A binder at this site has to cover nonpolar side chains without stranding the polar groups among them. On the target, a peptidyl-prolyl cis-trans isomerase from Pseudomonadota, phenylalanine, leucine and proline lie alongside glutamates and a glycine-rich stretch of backbone, whose hydrogen bonds to water must be replaced if they are buried.

The target sequence is: MPIRVSAMSSPSVPVVTENAYLTLHYRLASLEGEDIVSTFNENPATLQFGQGQLAPFLESCLLGLPEGAHQTFELAPAQAFGERTDELVQRISRATLEENSSMDEQYRIGDLVDFAAPGGGRFAGILRAMDDDGAIFDFNHPLAGQTLKFEVKIIGIL

The starting binder, an antibody Fv, is: VH: QVQLVQSGAEVKKPGSSVKVSCKASGGSFLLSFFSWVRQAPGQGLEYLGWIFSLYDMTKYNEKFKGRVTITADKSTSTAYMELSSLRSEDTAVYYCARLSLQDDDDSNGFYWGQGTMVTVSS VL: DVVMTQSPLSLPVTLGQPASISCRSSQSLLNGKGNSSLYWFQQRPGQSPRRLIYKVSNRDSGVPDRFSGSGSGTDFTLKISRVEAEDVGVYYCMQYAFSPPTFGQGTKLEIK

Co-folded model of the target and the binder:
Amino acid sequence: MPIRVSAMSSPSVPVVTENAYLTLHYRLASLEGEDIVSTFNENPATLQFGQGQLAPFLESCLLGLPEGAHQTFELAPAQAFGERTDELVQRISRATLEENSSMDEQYRIGDLVDFAAPGGGRFAGILRAMDDDGAIFDFNHPLAGQTLKFEVKIIGIL
Amino acid sequence: QVQLVQSGAEVKKPGSSVKVSCKASGGSFLLSFFSWVRQAPGQGLEYLGWIFSLYDMTKYNEKFKGRVTITADKSTSTAYMELSSLRSEDTAVYYCARLSLQDDDDSNGFYWGQGTMVTVSS
Amino acid sequence: DVVMTQSPLSLPVTLGQPASISCRSSQSLLNGKGNSSLYWFQQRPGQSPRRLIYKVSNRDSGVPDRFSGSGSGTDFTLKISRVEAEDVGVYYCMQYAFSPPTFGQGTKLEIK
Repeated sequence: MPIRVSAMSSPSVPVVTENAYLTLHYRLASLEGEDIVSTFNENPATLQFGQGQLAPFLESCLLGLPEGAHQTFELAPAQAFGERTDELVQRISRATLEENSSMDEQYRIGDLVDFAAPGGGRFAGILRAMDDDGAIFDFNHPLAGQTLKFEVKIIGIL
Repeated sequence: QVQLVQSGAEVKKPGSSVKVSCKASGGSFLLSFFSWVRQAPGQGLEYLGWIFSLYDMTKYNEKFKGRVTITADKSTSTAYMELSSLRSEDTAVYYCARLSLQDDDDSNGFYWGQGTMVTVSS
Repeated sequence: DVVMTQSPLSLPVTLGQPASISCRSSQSLLNGKGNSSLYWFQQRPGQSPRRLIYKVSNRDSGVPDRFSGSGSGTDFTLKISRVEAEDVGVYYCMQYAFSPPTFGQGTKLEIK
């Protein structure tokens, strides 16, 4: 007959807190159901909350979820990658393209071009048009304006 | 004309916070990096961090991690720096500086605000 | 952090004579296009810094041609061919290639 070795734990399960070490399945998909990323047909992921392994808006969905939770969150653009805005469509001078971007003669309309930020940061835009004096770039996130589904299954919390 | 106008001088007690504003005019606010640099009396220049207005992307000097927050308000063309848990050694002039990506002749130049004196005294 | 080391820290100069300020970085500042993100600023007492030189050798608009910058990689120099009274102030180099951006200690130029 097995001896009961602990009664210190209540039957309640742990919940996700900041800095928790998590094992989970997750899926980020469009509202239409097209997967952007999913672990559900693979091994579950292991991550630590707050280490940048998930975007902050995805991590915020995890706070307070109990071990064993299986939930799907619907995230409006304001809760996810934001709305598209015409302010993020900008003309960049030829001088700036030559000094601060990866753009060269092989780039075509629709390509993603990298730009250097001061101190080693980087950002990107989609090439929309070009002429002899510069180019027009769309700096909206590709998923901006989209409602997303974030499915989460919490397997373990440490 | 690129111009940066900062909020006025502040006197603060240790343990409090200060928020300095930097209103920009001229150039593209969205395609600008707004940096914050401080100078203690009689000392050199020390970098705090920057924000890229387009994405609200920030980078902080690790020395100030957890105490400095830099933000931008696109609707008012204003950048902000907030420094919390103030100490007497935080007494300094705080400068904002702007680097615009849309300058055809100089995309990497710094244009400086007039500075904001912050005095932390018990 | 990339350390920027200026020499000298104090520079008394006779009017009309040349001045030279050295700036050394702890790592190469060359980018993939062969440029170095090294800047020179002048700060007069009680004023904000003023940009003098960007990207090693390019004078800002309105900067007299007696100011010149040179160097590459880790070693950089600001020269003033003939010092004038309005040149009094503190001169800083700054690197912008690595995060965080960092400044030299400053060189105080004085007329002796």

Heavy- and light-chain residues carry the prefixes H: and L:, and target residues carry none. Numbering runs sequentially along each chain rather than following an antibody scheme. Every structure, and every gain, loss or lack of change, is computed rather than measured.

Trial 1 combines H:F33L, H:N108T and L:S99G. H:F33, in CDR-H1, rests against A117 and P118, while H:N108 in CDR-H3 and L:S99 in CDR-L3 only graze N100 and G119, respectively. Predicted binding is weaker, and the starting design is retained. The variant cannot be placed reliably on the target, so no contacts are available to explain the loss.

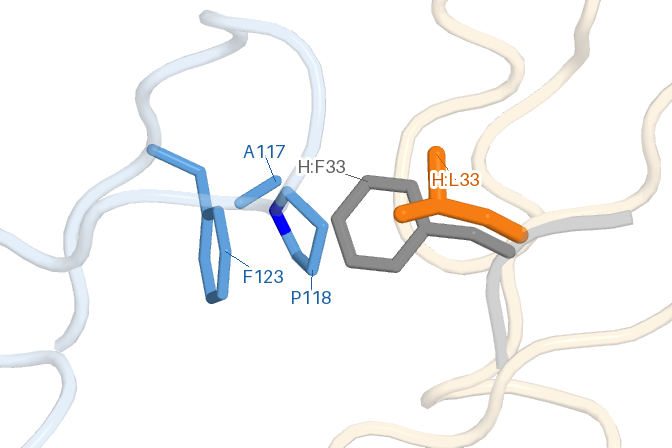
H:F33L beside A117, P118 and F123, with the old side chain gray, the new one orange and target residues blue. Dashes in these pictures mark polar contacts in a single prediction; some don't hold up in repeat predictions, and the text doesn't count them.

Trial 2 alters CDR-L3 with L:Y96I, L:F98H and L:S99D. L:Y96 lies against P118 and shares a backbone hydrogen bond with G119, which the other two residues merely brush. The calculation favors the set, and all three are carried forward. L:I96 preserves the tyrosine's contacts, L:H98 stays peripheral, and L:D99 settles against G119 with its own backbone hydrogen bond, although H:L99 loses contact with P118. Closer pairing with the accessible glycine backbone may explain the gain, but no substitution is tested alone.

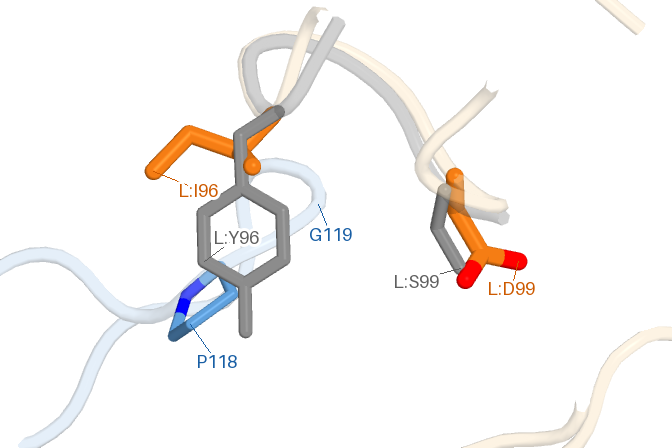
L:Y96I and L:S99D with P118 and G119.

Trial 3 makes the single substitution L:P101L, replacing a CDR-L3 proline that sits against G119. Predicted binding is stronger, and the leucine joins the best design so far. It contacts P118, while the backbone of H:D103 gains a hydrogen bond to T96. The longer side chain probably helps by reaching the target's proline ring, which offers more nonpolar surface than glycine.

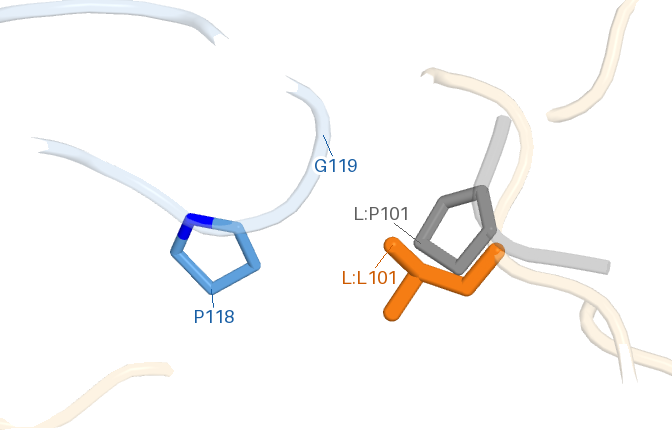
L:P101L with P118 and G119.

Trial 4 exchanges three aromatic residues through H:F33G, H:W50L and H:F52V. H:F33 now spans A117, P118 and F123. In CDR-H2, H:W50 touches A117 and hydrogen-bonds to the P118 backbone, and H:F52 meets F123. The result is a large predicted loss. H:G33 has no stable contact, H:L50 moves to G119, and H:V52 stays on F123. The binder shifts, gaining hydrogen bonds to E87 but losing others to F139, T96 and G119. Removing so much ring surface plausibly dismantles the seat for P118.

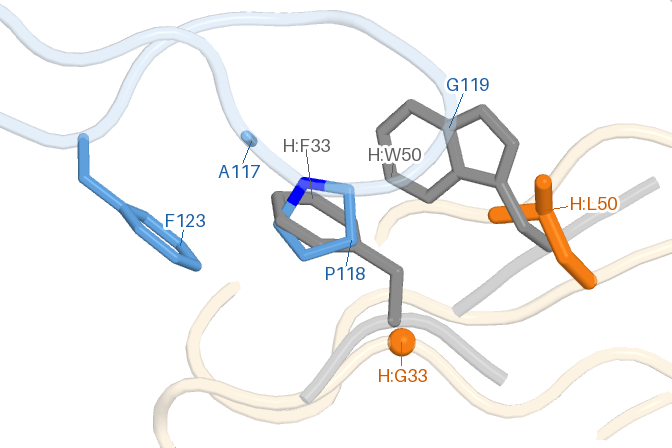
H:W50L and H:F33G with A117, P118, G119 and F123.

Trial 5 pairs H:L31Y in CDR-H1 with H:L99F in CDR-H3. In the best design so far, the first leucine contacts Q90 and F139, and the second P118. The pair is strongly disfavored by the calculation. No dependable binding geometry emerges, so crowding by the larger rings remains a conjecture.

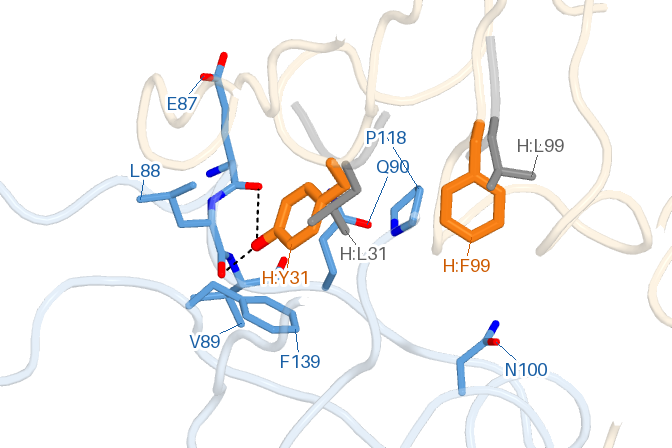
H:L31Y and H:L99F with target residues including Q90, P118 and F139.

Trial 6 moves a positive charge along CDR-L1 with L:K33S and L:N35K. L:K33 skims L97, E98, E99, S101 and M103, and L:N35 lightly touches E99. Predicted binding is essentially unchanged, and neither is kept. L:S33 grazes S101, and L:K35 only brushes E98 and E99. A lysine so loosely engaged with glutamates probably stays hydrated and contributes little.

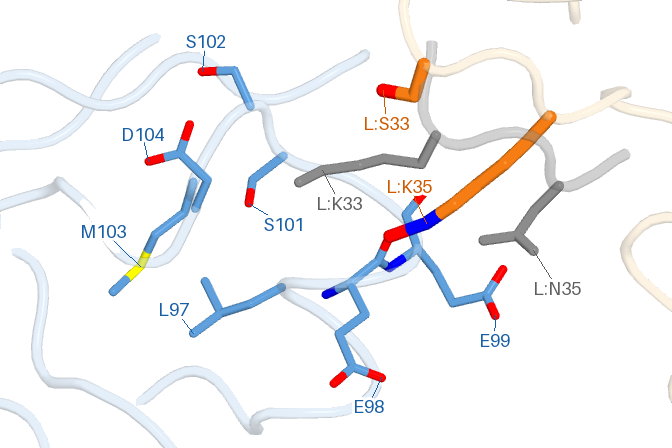
L:K33S and L:N35K with target residues including E98, E99 and S101.

Trial 7 combines H:F52L, at the ring contacting F123, with L:N35K, again near E99. The calculation registers about the same binding, so the best design so far stands. H:L52 still meets F123, and L:K35 remains marginal, suggesting that a sizeable aliphatic side chain can stand in for this ring.

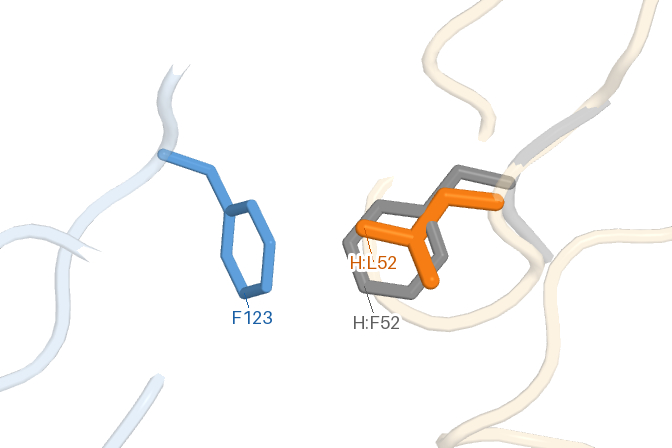
H:F52L with F123.

Trial 8 tests H:F33M alone, replacing the ring that covers A117, P118 and F123. Predicted binding weakens. Methionine retains only P118, H:W50 loses its A117 contact and its hydrogen bond to P118, and L:D99 loses its bond to G119. The rigid ring appears both to bridge target residues and to support neighboring contacts in a way the flexible chain does not.

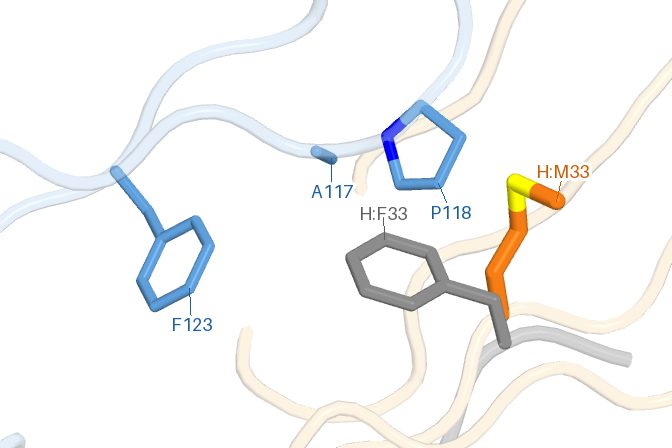
H:F33M with A117, P118 and F123.

Trial 9 introduces L:N31R at a CDR-L1 position in light contact with E99. The predicted effect is neutral, and asparagine stays. Arginine hydrogen-bonds to the A117 backbone, but the bond from H:D103 to T96 disappears, so the two changes may offset each other.

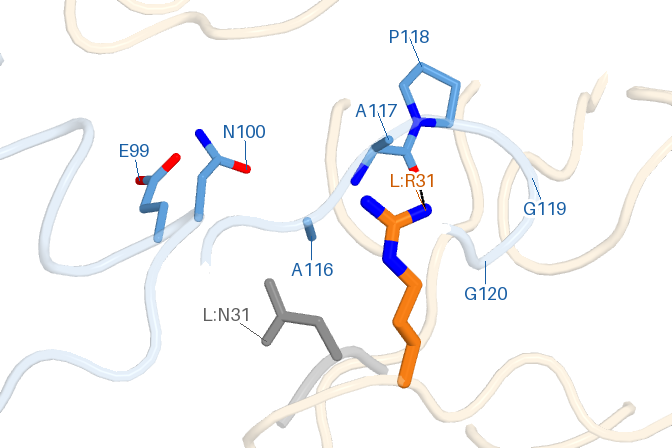
L:N31R with target residues including E99 and A117.

Trial 10 joins H:F52S to L:I96F. H:F52 lies against F123, and L:I96 pairs with G119 backbone to backbone. Predicted binding is much weaker. The model gives no trustworthy placement, leaving open whether the cause is lost nonpolar cover at F123, a poor fit of the new ring, or both.

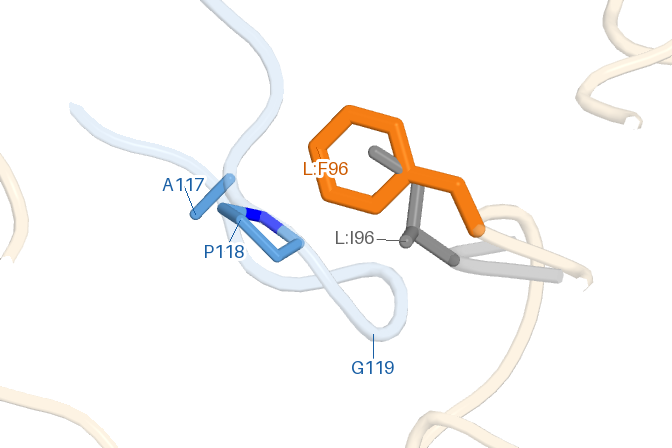
L:I96F, drawn with A117, P118 and G119.

Trial 11 combines H:F33M, H:F52T and the reversion L:L101P. Both phenylalanines contact F123, H:F33 also covers A117 and P118, and L:L101 touches P118. The calculation disfavors the combination. In a shifted complex, H:M33 keeps only P118, H:T52 meets G121 and F123, and L:P101 scarcely reaches G119. H:W50 slides from A117 and P118 to G119 and G120. A looser hold around P118 would agree with trials 3 and 8.

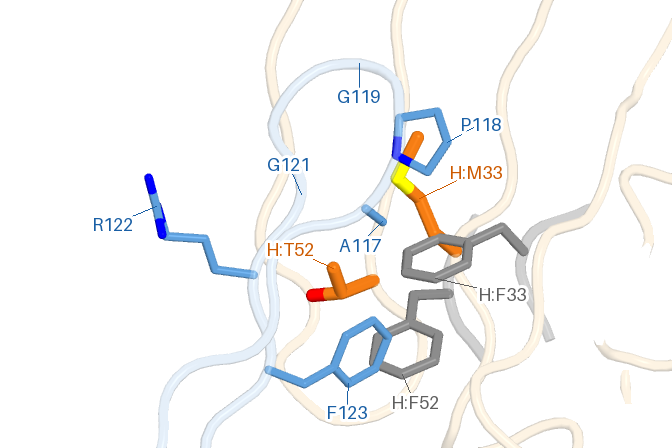
H:F33M and H:F52T with target residues including P118, G121 and F123.

Trial 12 applies H:F33I at the contact with A117, P118 and F123, together with L:N35G at the fringe of E99. A large predicted loss follows. Without a credible model of the complex the cause is uncertain, though branched isoleucine may be a poor substitute for the flat ring.

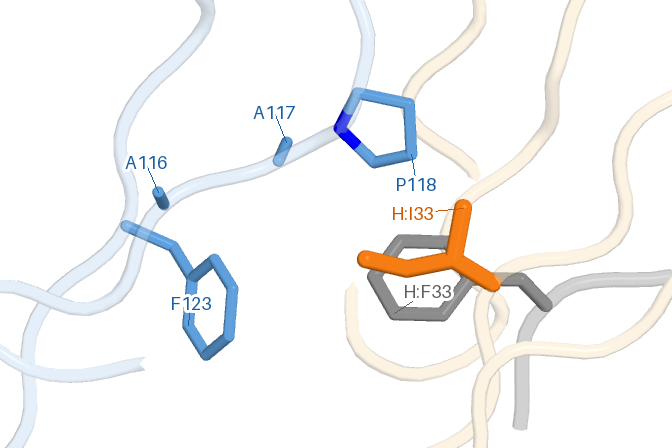
H:F33I with A116, A117, P118 and F123.

Trial 13 makes H:L31T, L:A97Q and L:D99T. H:L31 contacts Q90 and F139, L:A97 grazes G119 and G120, and L:D99 rests on G119 with a backbone hydrogen bond. The calculation strongly disfavors this set. H:T31 keeps Q90 but loses F139, L:Q97 remains peripheral, and L:T99 gives up the hydrogen bond, as does H:D103 at T96. Reduced nonpolar contact and poorer backbone pairing could both contribute.

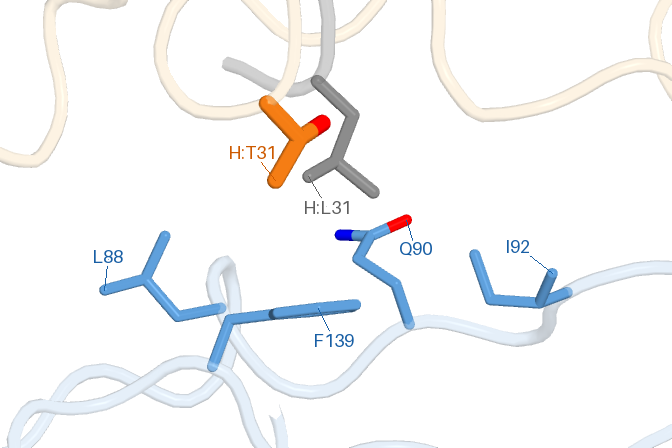
H:L31T with L88, Q90, I92 and F139.

Trial 14 tests H:L54W in CDR-H2, where leucine lies against L88 and F139. Predicted binding is weaker. Tryptophan keeps L88 but trades F139 for T85, and the H:D103 bond to T96 is lost. The indole seems too bulky to sit where leucine does.

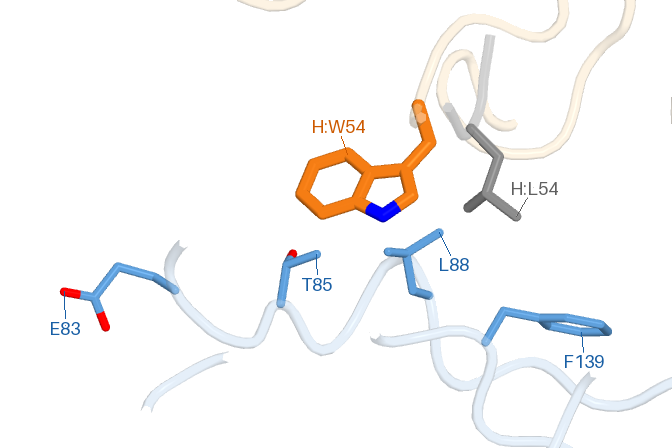
H:L54W with E83, T85, L88 and F139.

Trial 15 couples H:L31D, at the contact with Q90 and F139, with H:L101F in CDR-H3. H:L101 touches T96 and F123, and its backbone hydrogen-bonds to T96. The predicted loss is large. The binder shifts, H:D31 merely grazes R91, and H:F101 contacts I92 and F123 but leaves T96. The cost of placing a carboxylate near nonpolar surface and the added bulk of the ring are both possible causes.

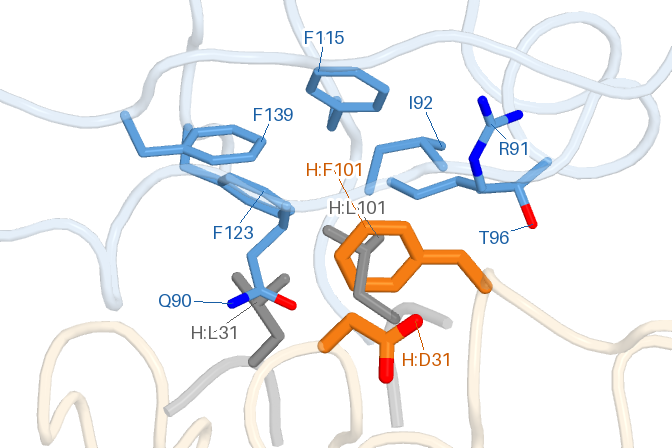
H:L101F and H:L31D with target residues including Q90, T96, F123 and F139.

Trial 16 combines H:Y55L in CDR-H2 with H:D106E in CDR-H3. H:Y55 hydrogen-bonds to the F139 backbone, whereas H:D106 has no persistent target contact. The result is a predicted gain, and both are kept. H:L55 exchanges the hydrogen bond for contact with F123, while H:E106 remains unengaged. New contacts also join H:M57 to F123, H:L54 to Q90 and H:Q102 to I92. Closer nonpolar packing is a likely explanation, although the two substitutions are not separated.

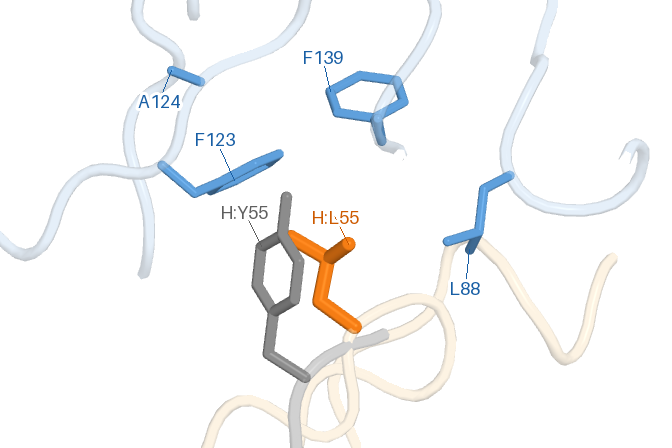
H:Y55L with L88, F123, A124 and F139.

The best design overall is that of trial 16, carrying H:Y55L, H:D106E, L:Y96I, L:F98H, L:S99D and L:P101L. Its predicted binding is much stronger than that of the starting design, and its interface is modelled with moderate confidence.

Its sequence is: VH: QVQLVQSGAEVKKPGSSVKVSCKASGGSFLLSFFSWVRQAPGQGLEYLGWIFSLLDMTKYNEKFKGRVTITADKSTSTAYMELSSLRSEDTAVYYCARLSLQDDDESNGFYWGQGTMVTVSS VL: DVVMTQSPLSLPVTLGQPASISCRSSQSLLNGKGNSSLYWFQQRPGQSPRRLIYKVSNRDSGVPDRFSGSGSGTDFTLKISRVEAEDVGVYYCMQIAHDPLTFGQGTKLEIK

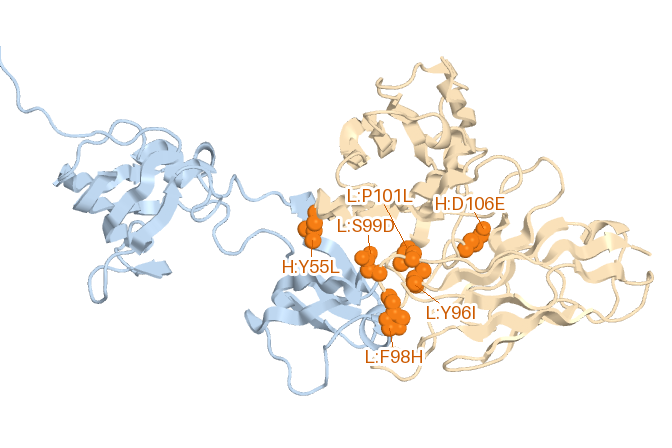
The final complex, with the target pale blue, the binder pale orange and side chains that differ from the start as orange spheres.

For this target, the predictions favor a closely fitted nonpolar surface around P118 and F123. The clearest preferences are phenylalanine at H:33 and leucine at L:101, which surround P118 together with H:W50 and L:I96, and leucine at H:54, against L88 and F139. F123 accepts phenylalanine or leucine at H:52, alongside H:L55, H:M57 and H:L101. Leucine also appears preferable at H:31, near Q90 and I92, though that evidence comes only from combined substitutions. The favored design adds hydrogen bonds from the backbones of L:I96 and L:D99 to G119, and from CDR-H3 to R91, S93, T96 and N100. The calculations argue against replacing the H:33 ring, enlarging H:54 to tryptophan and, less certainly, putting small or polar residues at H:31 or H:52. Moving or adding positive charge in CDR-L1 brings no predicted benefit, despite the nearby glutamates.